# Reworking a Nanobody Interface on an Acylphosphatase

The target is an acylphosphatase from Candidatus Gottesmanbacteria; the sequence shown may be one domain of it.

Target sequence: MKRVRAHVFISGDVTGVGYRAWTVREATRLELKGWVRNADRNLVELVCEGAEDIVNKYIDICKNGPETSLVADIEVKWEKTGDDLAGFEIRY

Starting nanobody sequence: QVQLQESGGGLVQAGGSLRLSCAASGGTSSIKYMAWFRQAPGKAREFAAGILVRFGSTDYEDSVKGRFTISRDNAKNTMYLQMNSLKPEDTAVYYCAAIVERTVGPYDEEGAYDYWGKGTQVTVSS

Computed backbone of the complex, before any changes:
């Protein structure tokens, strides 16, 4: 099973609405590794690593977001996988 | 089909500067990521710098960090590479490249890229 790393940028009404906590819960359920942070007002940045099909599913989940959020746009940059991730956590 | 045209290459003394341009045309609304690769004589073509089209996040190979600056004018669909403090080791053909769709491989590898320019020569004399 091919492992991939996605670096994802998410804009919209996604800060201060529980979006990051929600992304951690979904990533943990899917056994993905990575991190998430508020990169700017209305911009969330995350890294997600795991099996290609699960990462793609997770990205689709992030496009929808929780009911409290409004995702306006999402962009993905693929990166080399590494050994630097242990779980999925919020970074500040 | 996306077409990419580089310009701005030339001969420059060590310590000098050049600015490269890459004009994109064709189906440019689908471009996700643009990059500069370079190929020195006798070497493989390698990633130098790249930029996410929509969000503007930039990436640099370690040997050019602090000396090269990538930028993009979205209205003109043109990417730029400002190259300062040039060294003889920067001598290479510089290629503009673009990612359009569904590439899951790493963006610092040439296999991720769908479209390539013909290249522009940069020569840095000592």
């Amino acid at each position: 099973m091919k492992r991939v790393r996605a670096h994802v940028f998410i804009s919209g009404d996604v800060t201060g609405v529980g979006y990051r906590a929600w992304t951690v819960r979904e990533a943990t359920r899917l056994e993905l590794k990575g991190w998430v942070r508020n990169a700017d007002r209305n911009l969330v940045e995350l890294v997600c690593e795991g099996a290609e099909d699960i990462v793609n599913k997770y990205i689709d989940i992030c496009k929808n977001g929780p009911e409290t959020s409004l995702v306006a746009d999402i962009e993905v940059k693929w990166e080399k996988t590494g050994d630097d991730l242990a779980g999925f956590e919020i970074r500040y | 089909q996306v077409q990419l045209q580089e310009s701005g290459g030339g001969l420059v003394q060590a310590g000098g500067s050049l600015r490269l341009s890459c004009a994109a045309s064709g189906g440019t609304s689908s471009i996700k990521y643009m990059a500069w690769f370079r190929q020195a004589p006798g070497k493989a073509r390698e990633f130098a710098a790249g930029i996410l089209v929509r969000f503007g996040s930039t990436d640099y190979e370690d040997s050019v960090k602090g000396r090269f600056t990538i930028s993009r004018d979205n209205a003109k669909n043109t990417m730029y590479l400002q190259m300062n403090s040039l060294k003889p080791e920067d001598t290479a053909v510089y290629y503009c490249a673009a990612i359009v769709e569904r590439t899951v491989g790493p963006y610092d590898e040439e296999g991720a890229y769908d479209y390539w320019g013909k290249g522009t020569q940069v020569t840095v004399s000592s």

Residues are numbered sequentially along each chain as shown. The structures and the effects of every substitution were computed, not measured by experiment.

## The three loops around target Lys77

The first variant carried Y33W + P106V, one substitution in CDR1 and one in CDR3. In this model, the pair appeared to leave the binder much worse at binding the target than the parent, meaning the best design so far. In the parent, binder Tyr33 lay against target Lys77, and binder Pro106 against target Glu79 and Lys80. The variant had no dependable modelled placement, so its new contacts cannot be read. Both substitutions altered side-chain size and shape, which may have spoiled the fit, but the two effects cannot be separated. The parent was kept.

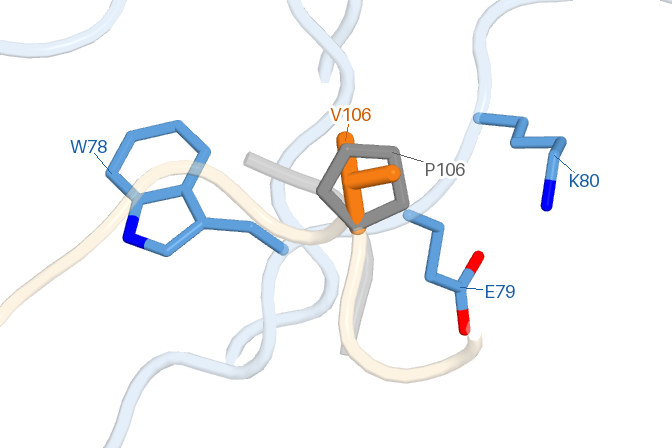
P106V modelled on the parent's pose, with the old side chain in gray, the new one in orange and target Trp78, Glu79 and Lys80 in blue. Each close-up shows one of several predicted models, with close polar atoms joined by dashes; the text counts only contacts that most of the models share.

The next variant carried D59N alone, in CDR2. With this substitution, the binder was predicted to be severely impaired in binding in relation to the parent. Binder Asp59 had packed against target Lys77 and formed a salt bridge with it. Asn is close to Asp in size but carries no charge, so the loss of that charge pairing is the likeliest reason. The variant's own placement was too uncertain to show what Asn59 did instead, and Asp59 was retained.

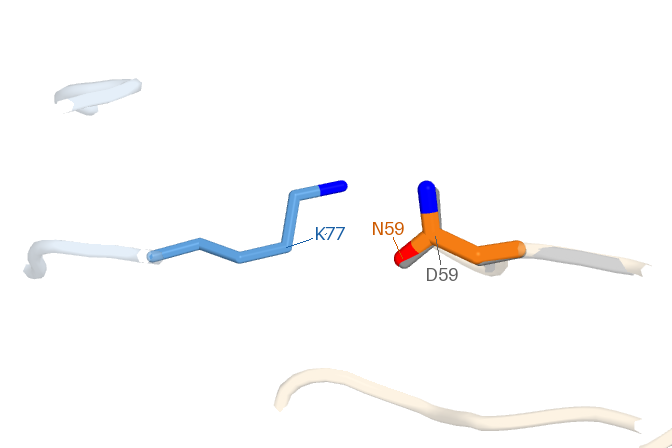
D59N modelled on the parent's pose, beside target Lys77.

S57R + D59E + V104L came next, two substitutions in CDR2 and one in CDR3. Predicted binding to the target, given these three, dropped sharply. In the parent, binder Ser57 touched target Phe9, Asp59 paired with target Lys77, and Val104 packed among target Val4, Glu52 and Trp78. Glu keeps the negative charge of Asp, so lost charge cannot be the explanation at position 59. A large, charged Arg beside nonpolar Phe9 may have been costly, but the model gave no trustworthy arrangement from which to assign blame. The parent stood unchanged.

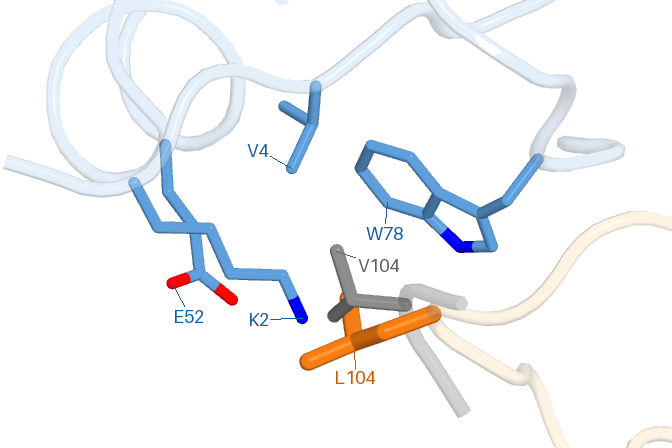
V104L in CDR3, near target Lys2, Val4, Glu52 and Trp78.

The following variant carried D59Y alone. Relative to the parent, it was predicted to be a far poorer binder of the target. Tyr is aromatic and much larger than Asp, and it has no negative charge with which to replace the salt bridge to target Lys77. As with Asn, that missing charge is a plausible cause, perhaps with added bulk. No reliable new contacts emerged, and Asp59 stayed in place.

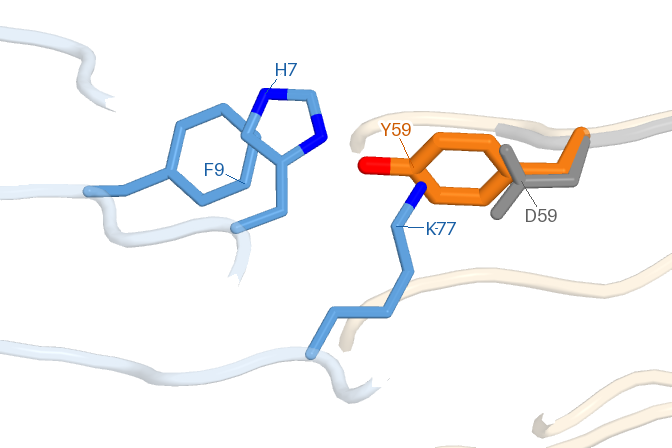
D59Y modelled on the parent's pose, with target His7, Phe9 and Lys77.

Next, S57R was paired with E109M in CDR3. In this model, S57R + E109M appeared to leave the binder much worse at binding the target. Binder Ser57 had rested on target Phe9, while binder Glu109 had packed on target Lys80 and paired with its charge. Met cannot form that salt bridge, and Arg brings charge and bulk to Phe9; either could have contributed. The predicted complex was too unsettled to tell them apart, so neither substitution was carried forward.

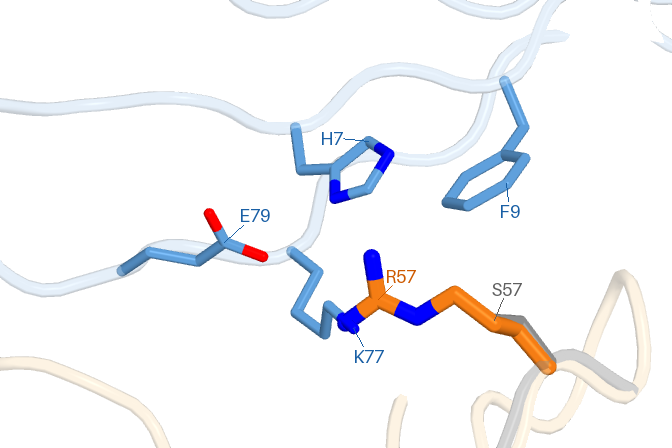
S57R modelled on the parent's pose, near target His7, Phe9, Lys77 and Glu79.

## The CDR3 tip near target Lys2 and Trp78

The next variant carried G105L alone, in CDR3. With this substitution, the binder was predicted to be greatly improved in binding in relation to the parent. Gly105 had only grazed target Trp78; Leu105 made similarly light contact with Trp78 and also reached target Lys2. Leu adds a nonpolar side chain where Gly has none, which may have helped, but such slight contacts do not account for so large a gain. G105L was carried forward, and the new parent had Leu105.

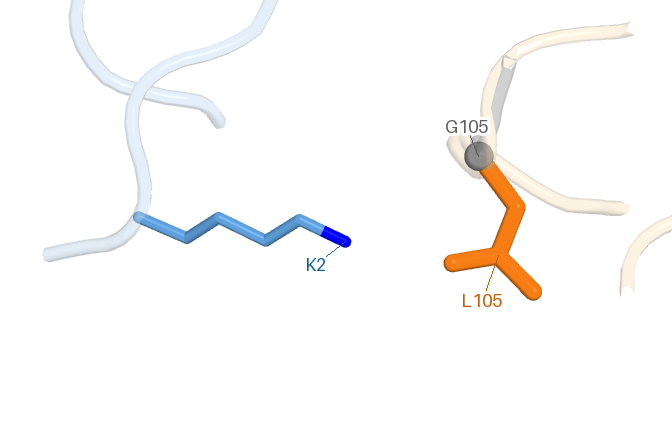
G105L in CDR3, beside target Lys2.

S57P + D59G + Y107N was tried on this new parent, two substitutions in CDR2 and one in CDR3. Predicted binding to the target, given all three, fell steeply. Pro57 and Gly59 held no lasting contact, so the touch on target Phe9 and the salt bridge to target Lys77 were both gone. Asn107 still packed on Lys77 and kept the backbone pairing with target Trp78, but it lost Tyr107's side-chain hydrogen bond to the backbone of target Val76 and its packing on Trp78. Binder Thr58 gained contact with Lys77, while Phe55 lost its backbone hydrogen bond to target Glu75 and Glu109 its packing on target Lys80. The combined losses fit the result, without showing which mattered most. The parent remained.

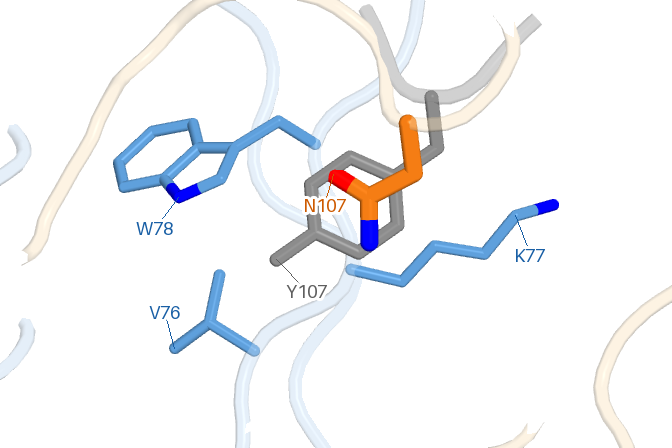
Y107N in CDR3, near target Val76, Lys77 and Trp78.

## CDR2 along target Asp73 to Glu75

The next variant carried R54Y + F55Y, neighboring substitutions in CDR2. Relative to the parent, it was predicted to be an equivalent binder of the target. Binder Arg54 had formed a salt bridge with target Asp73 and a side-chain hydrogen bond to the backbone of target Ile74. Tyr54 gave up both but packed on Asp73 and Glu75 and kept its backbone hydrogen bond to Glu75. Tyr55 stayed against target Phe9 and Leu43 and also kept its backbone bond to Glu75, though it lost packing on Ile10 and Asp73. The preserved contacts may have offset the losses. With no clear gain, the parent was retained.

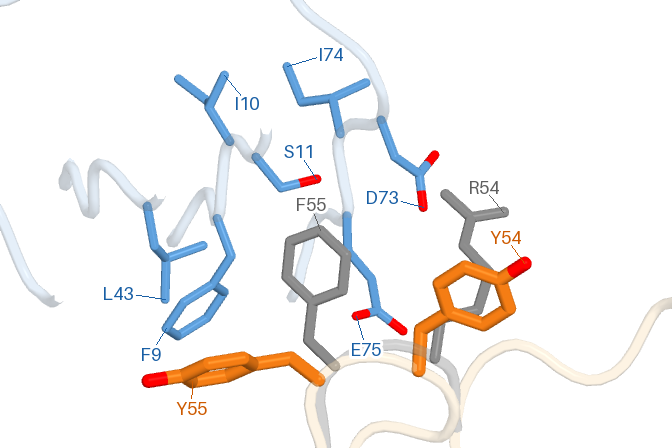
R54Y + F55Y in CDR2, with target Phe9, Ile10, Ser11, Leu43, Asp73, Ile74 and Glu75.

R54K + V104T followed, one substitution in CDR2 and one in CDR3. In this model, the pair appeared to leave the binder better at binding the target. Lys54 preserved the salt bridge with target Asp73 and the backbone hydrogen bond to Glu75, and it added packing on Asp73. Thr104 gave up Val104's contact with target Val4 but formed hydrogen bonds to target Lys2 and Glu52. Elsewhere, binder Val53 gained a backbone hydrogen bond to Glu75, and Phe55 lost contact with target Leu43. Thr's polar side chain, which can hydrogen-bond where Val's cannot, is a reasonable explanation, though R54K may have contributed. Both substitutions entered the parent.

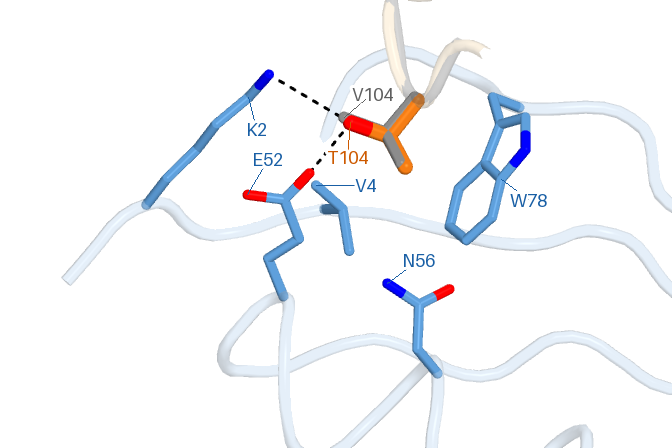
V104T in CDR3, near target Lys2, Val4, Glu52, Asn56 and Trp78.

The next variant carried S57A + E101K + D108T, one substitution in CDR2 and two in CDR3. With these three, the binder was predicted to be improved in binding in relation to the parent. Ala57 kept Ser57's contact with target Phe9. Neither Glu101 nor Lys101 held a steady contact with the target. At position 108, Asp had formed a salt bridge with target Lys80, which Thr108 only brushed. Binder Glu109 also lost its packing and salt bridge at Lys80, and Val53 lost its backbone hydrogen bond to Glu75. The contacts therefore do not explain the gain; they suggest only that those Lys80 interactions were dispensable in this combination. All three substitutions were carried forward.

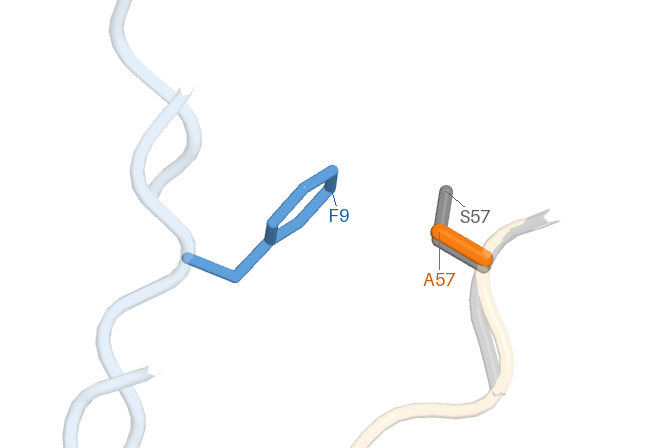
S57A in CDR2, against target Phe9.

## CDR3 from target Glu52 to Trp78

The next variant carried Y107S alone. Predicted binding to the target, given this substitution, dropped. In the parent, the side chain of binder Tyr107 hydrogen-bonded to the backbone of target Val76 and packed on target Lys77 and Trp78. Ser107 kept only the backbone pairing with Trp78, while binder Val53 regained a backbone hydrogen bond to Glu75. Ser is polar but much smaller and not aromatic, so the lost packing probably mattered. Tyr107 was kept.

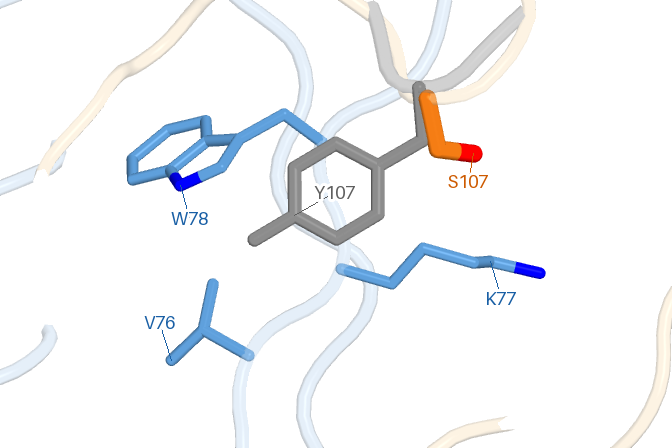
Y107S in CDR3, with target Val76, Lys77 and Trp78.

A57W + T104M + P106H came next, combining one CDR2 substitution with two in CDR3. Relative to the parent, this was predicted to be a far poorer binder of the target. Ala57 had sat against target Phe9, Thr104 had hydrogen-bonded to target Lys2 and Glu52, and Pro106 had packed on target Glu79 and Lys80. Trp is far larger than Ala, and Met is a poor substitute for Thr's hydrogen bonding, so crowding and lost polar contacts are both possible causes. The model produced no dependable placement to separate them, and the parent stood.

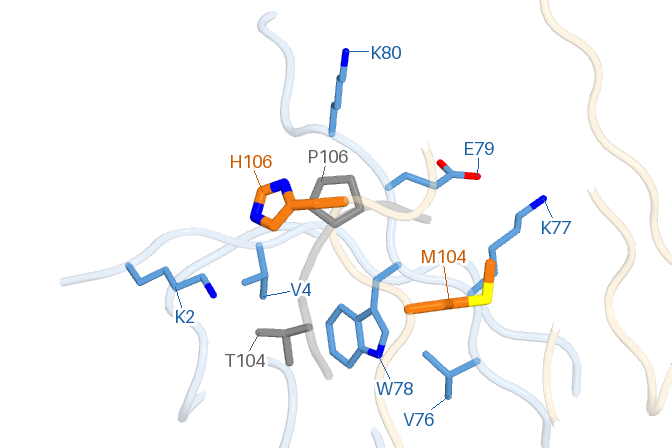
T104M + P106H modelled on the parent's pose, near target Lys2, Val4, Val76, Lys77, Trp78, Glu79 and Lys80.

R102L + T104V was then tested, both in CDR3. In this model, the pair appeared to leave the binder worse at binding the target. Binder Arg102 had hydrogen-bonded to target Asn56, whereas Leu102 found no lasting contact. Val104 recovered packing on target Val4 and kept that on Glu52 and Trp78, but lost Thr104's hydrogen bonds to Lys2 and Glu52. Replacing two polar side chains with nonpolar ones plausibly cost more than the added packing returned. Neither substitution was adopted.

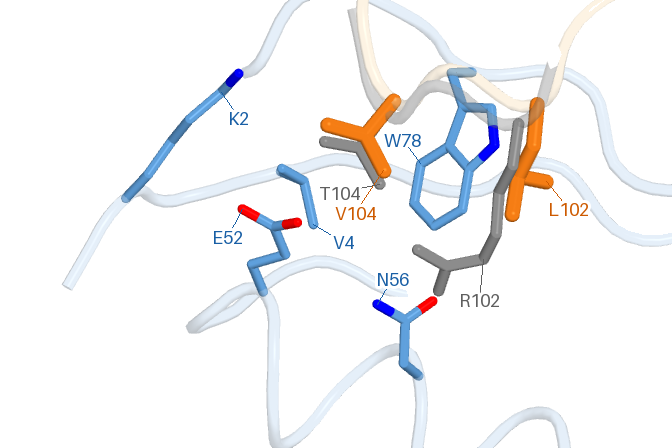
R102L + T104V in CDR3, with target Lys2, Val4, Glu52, Asn56 and Trp78.

## CDR2 between target Phe9 and Glu75

The next variant carried V53Y alone. With this substitution, the binder was predicted to be unchanged in binding in relation to the parent. Val53 had only skimmed target Glu75; Tyr53 made a backbone hydrogen bond to it, while neighboring binder Leu52 lost its packing on target Lys77. The gain and the loss may have balanced. Val53 stayed in the parent.

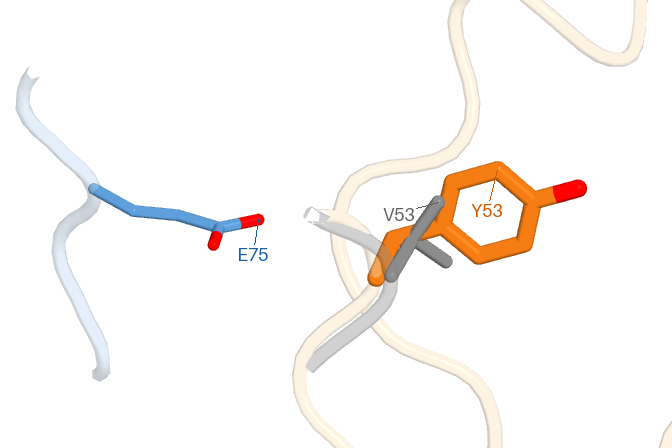
V53Y in CDR2, beside target Glu75.

L52R + V53H + R102H followed, two substitutions in CDR2 and one in CDR3. Predicted binding to the target, given these three, declined. Arg52 kept Leu52's packing on target Phe9, Glu75 and Lys77 and added side-chain hydrogen bonds to the backbones of target His7 and Glu75. His53 gained a backbone hydrogen bond to Glu75. His102, however, lost Arg102's hydrogen bond to target Asn56, which may be part of the cost. The extra CDR2 contacts did not rescue the combination, and the parent was unchanged.

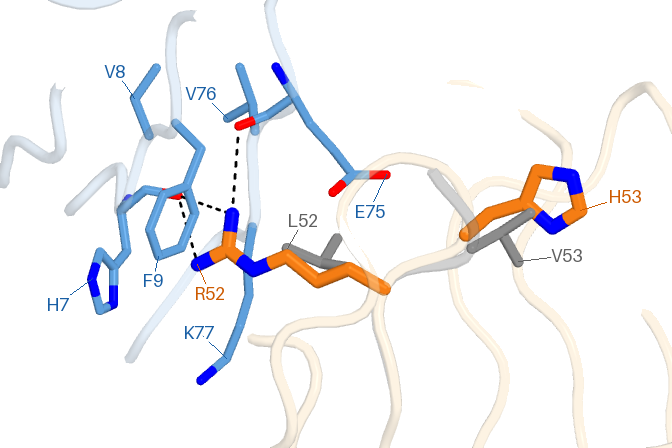
L52R + V53H in CDR2, near target His7, Val8, Phe9, Glu75, Val76 and Lys77.

The next variant carried T104F + Y107L, both in CDR3. Relative to the parent, it was predicted to be a much poorer binder of the target. Thr104 had hydrogen-bonded to target Lys2 and Glu52, and Tyr107 to the backbone of target Val76. Phe and Leu have no polar side-chain group with which to replace those bonds, a likely but unproven cause, since the variant's placement was unreliable. Thr104 and Tyr107 were retained.

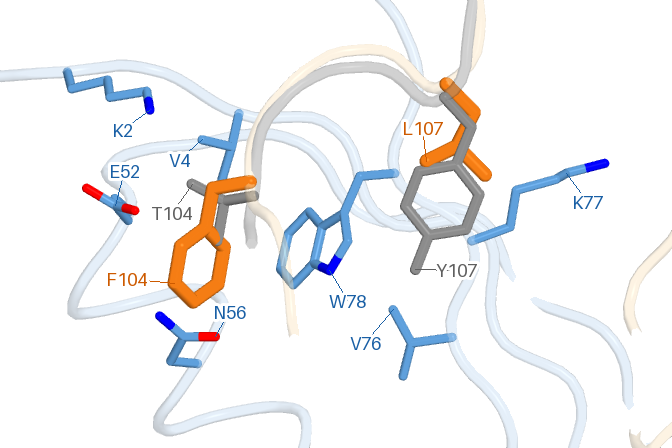
T104F + Y107L modelled on the parent's pose, with target Lys2, Val4, Glu52, Asn56, Val76, Lys77 and Trp78.

K32R + L52E + F55Y was next, with one substitution in CDR1 and two in CDR2. In this model, the trio appeared to leave the binder worse at binding the target. Arg32 formed a salt bridge with target Glu75, and Tyr55 gained hydrogen bonds to target Ser11 and Asp73. Glu52, however, lost Leu52's packing and placed a negative charge near Glu75. Lys54 also lost its backbone hydrogen bond to and packing on Glu75, and Arg102 its hydrogen bond to Asn56. Repulsion between Glu52 and Glu75 is a plausible contributor. The parent was kept.

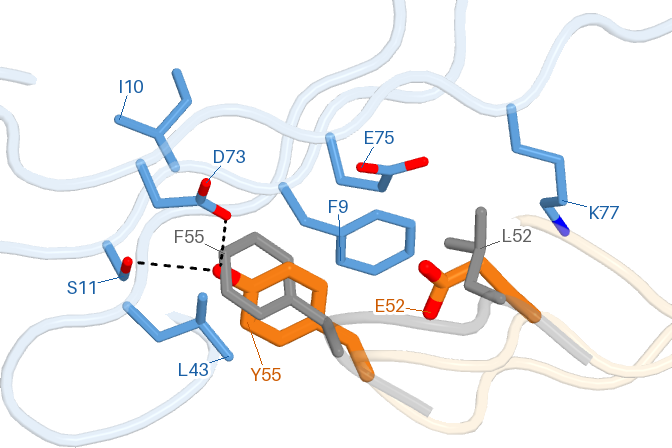
L52E + F55Y in CDR2, near target Phe9, Ile10, Ser11, Leu43, Asp73, Glu75 and Lys77.

## CDR3 beside target Lys2, Val76 and Trp78

The next variant carried T104A + L105M. With this pair, the binder was predicted to be impaired in binding in relation to the parent. Ala104 packed on target Val4, Glu52 and Trp78 but lost Thr104's hydrogen bonds to target Lys2 and Glu52. Met105 still grazed Trp78 but no longer reached Lys2. Ala's inability to make side-chain hydrogen bonds offers a likely reason, although L105M was not tested separately. Both parent residues stayed.

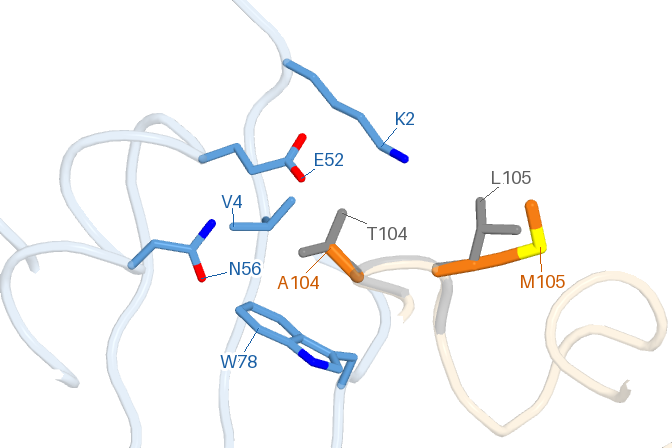
T104A + L105M in CDR3, with target Lys2, Val4, Glu52, Asn56 and Trp78.

Y33K + L105P + Y107I was then tried, one substitution in CDR1 and two in CDR3. Predicted binding to the target, given these three, plunged. Tyr33 had packed on target Lys77, Leu105 had lightly touched Lys2 and Trp78, and Tyr107 had joined packing with a hydrogen bond to the Val76 backbone. Lys33 would put positive charge near Lys77, and Ile107 cannot replace Tyr's side-chain hydrogen bond; either may have hurt. No trustworthy placement resolved their shares, and the parent was left as it was.

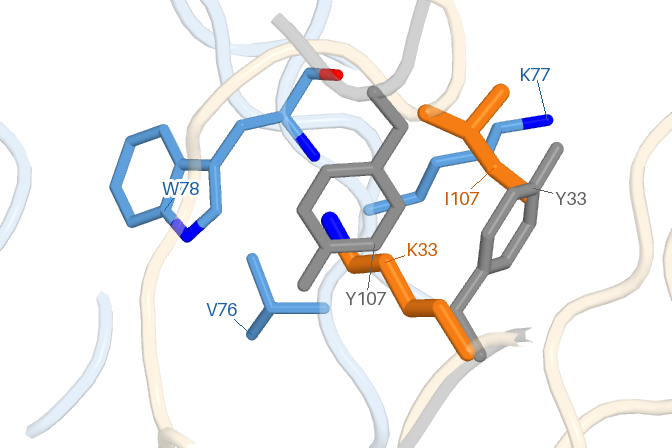
Y33K + Y107I modelled on the parent's pose, near target Val76, Lys77 and Trp78.

The best design overall therefore carries R54K + S57A + E101K + V104T + G105L + D108T, and it is predicted to bind far better than the starting nanobody.

Final nanobody sequence: QVQLQESGGGLVQAGGSLRLSCAASGGTSSIKYMAWFRQAPGKAREFAAGILVKFGATDYEDSVKGRFTISRDNAKNTMYLQMNSLKPEDTAVYYCAAIVKRTTLPYTEEGAYDYWGKGTQVTVSS

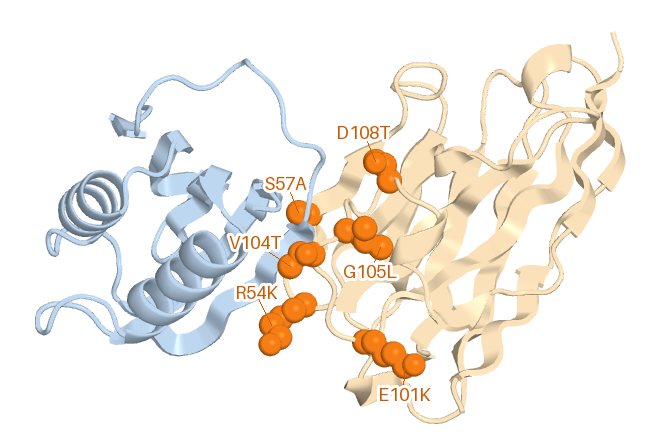
The whole final complex, with the target in pale blue, the binder in pale orange and the side chains that differ from the start as orange spheres.

## What this target wants from a binder

The predictions favor a negative charge at binder position 59, facing target Lys77. Asn and Tyr each failed there alone; Glu failed only in company, so its own effect is unknown. Tyr107 is the other clear anchor, joining aromatic packing on Lys77 and Trp78 to a hydrogen bond with the Val76 backbone. Ser was worse there on its own, and Asn, Leu and Ile appeared only in losing combinations.

At position 104, a small polar Thr that can bond to target Lys2 and Glu52 is favored. Val, Ala, Met and Phe all accompanied losses when they replaced it, though never alone. Leu105 brought a large predicted gain over Gly by itself, for reasons its light contacts leave open. Arg102, reaching target Asn56, also seems worth keeping.

In CDR2, the predictions favor nonpolar Leu52 near target Phe9 and a small residue at position 57. Arg, Pro and Trp at 57 occurred only in failed combinations, so caution there is sensible rather than proven. Position 54 accepts Lys, which pairs with target Asp73, but the neutral result with Tyr54 + Tyr55 suggests that this charge pairing is not indispensable. Position 53 tolerates Tyr.

Tyr33 and Pro106 are best left alone, since every combination that changed them fared far worse, though neither was tested singly. Salt bridges to target Lys80 look less important, because the best design lacks them. The main things to avoid are losing the negative charge opposite Lys77, giving up Tyr107's aromatic ring, and placing a negative charge beside target Glu75.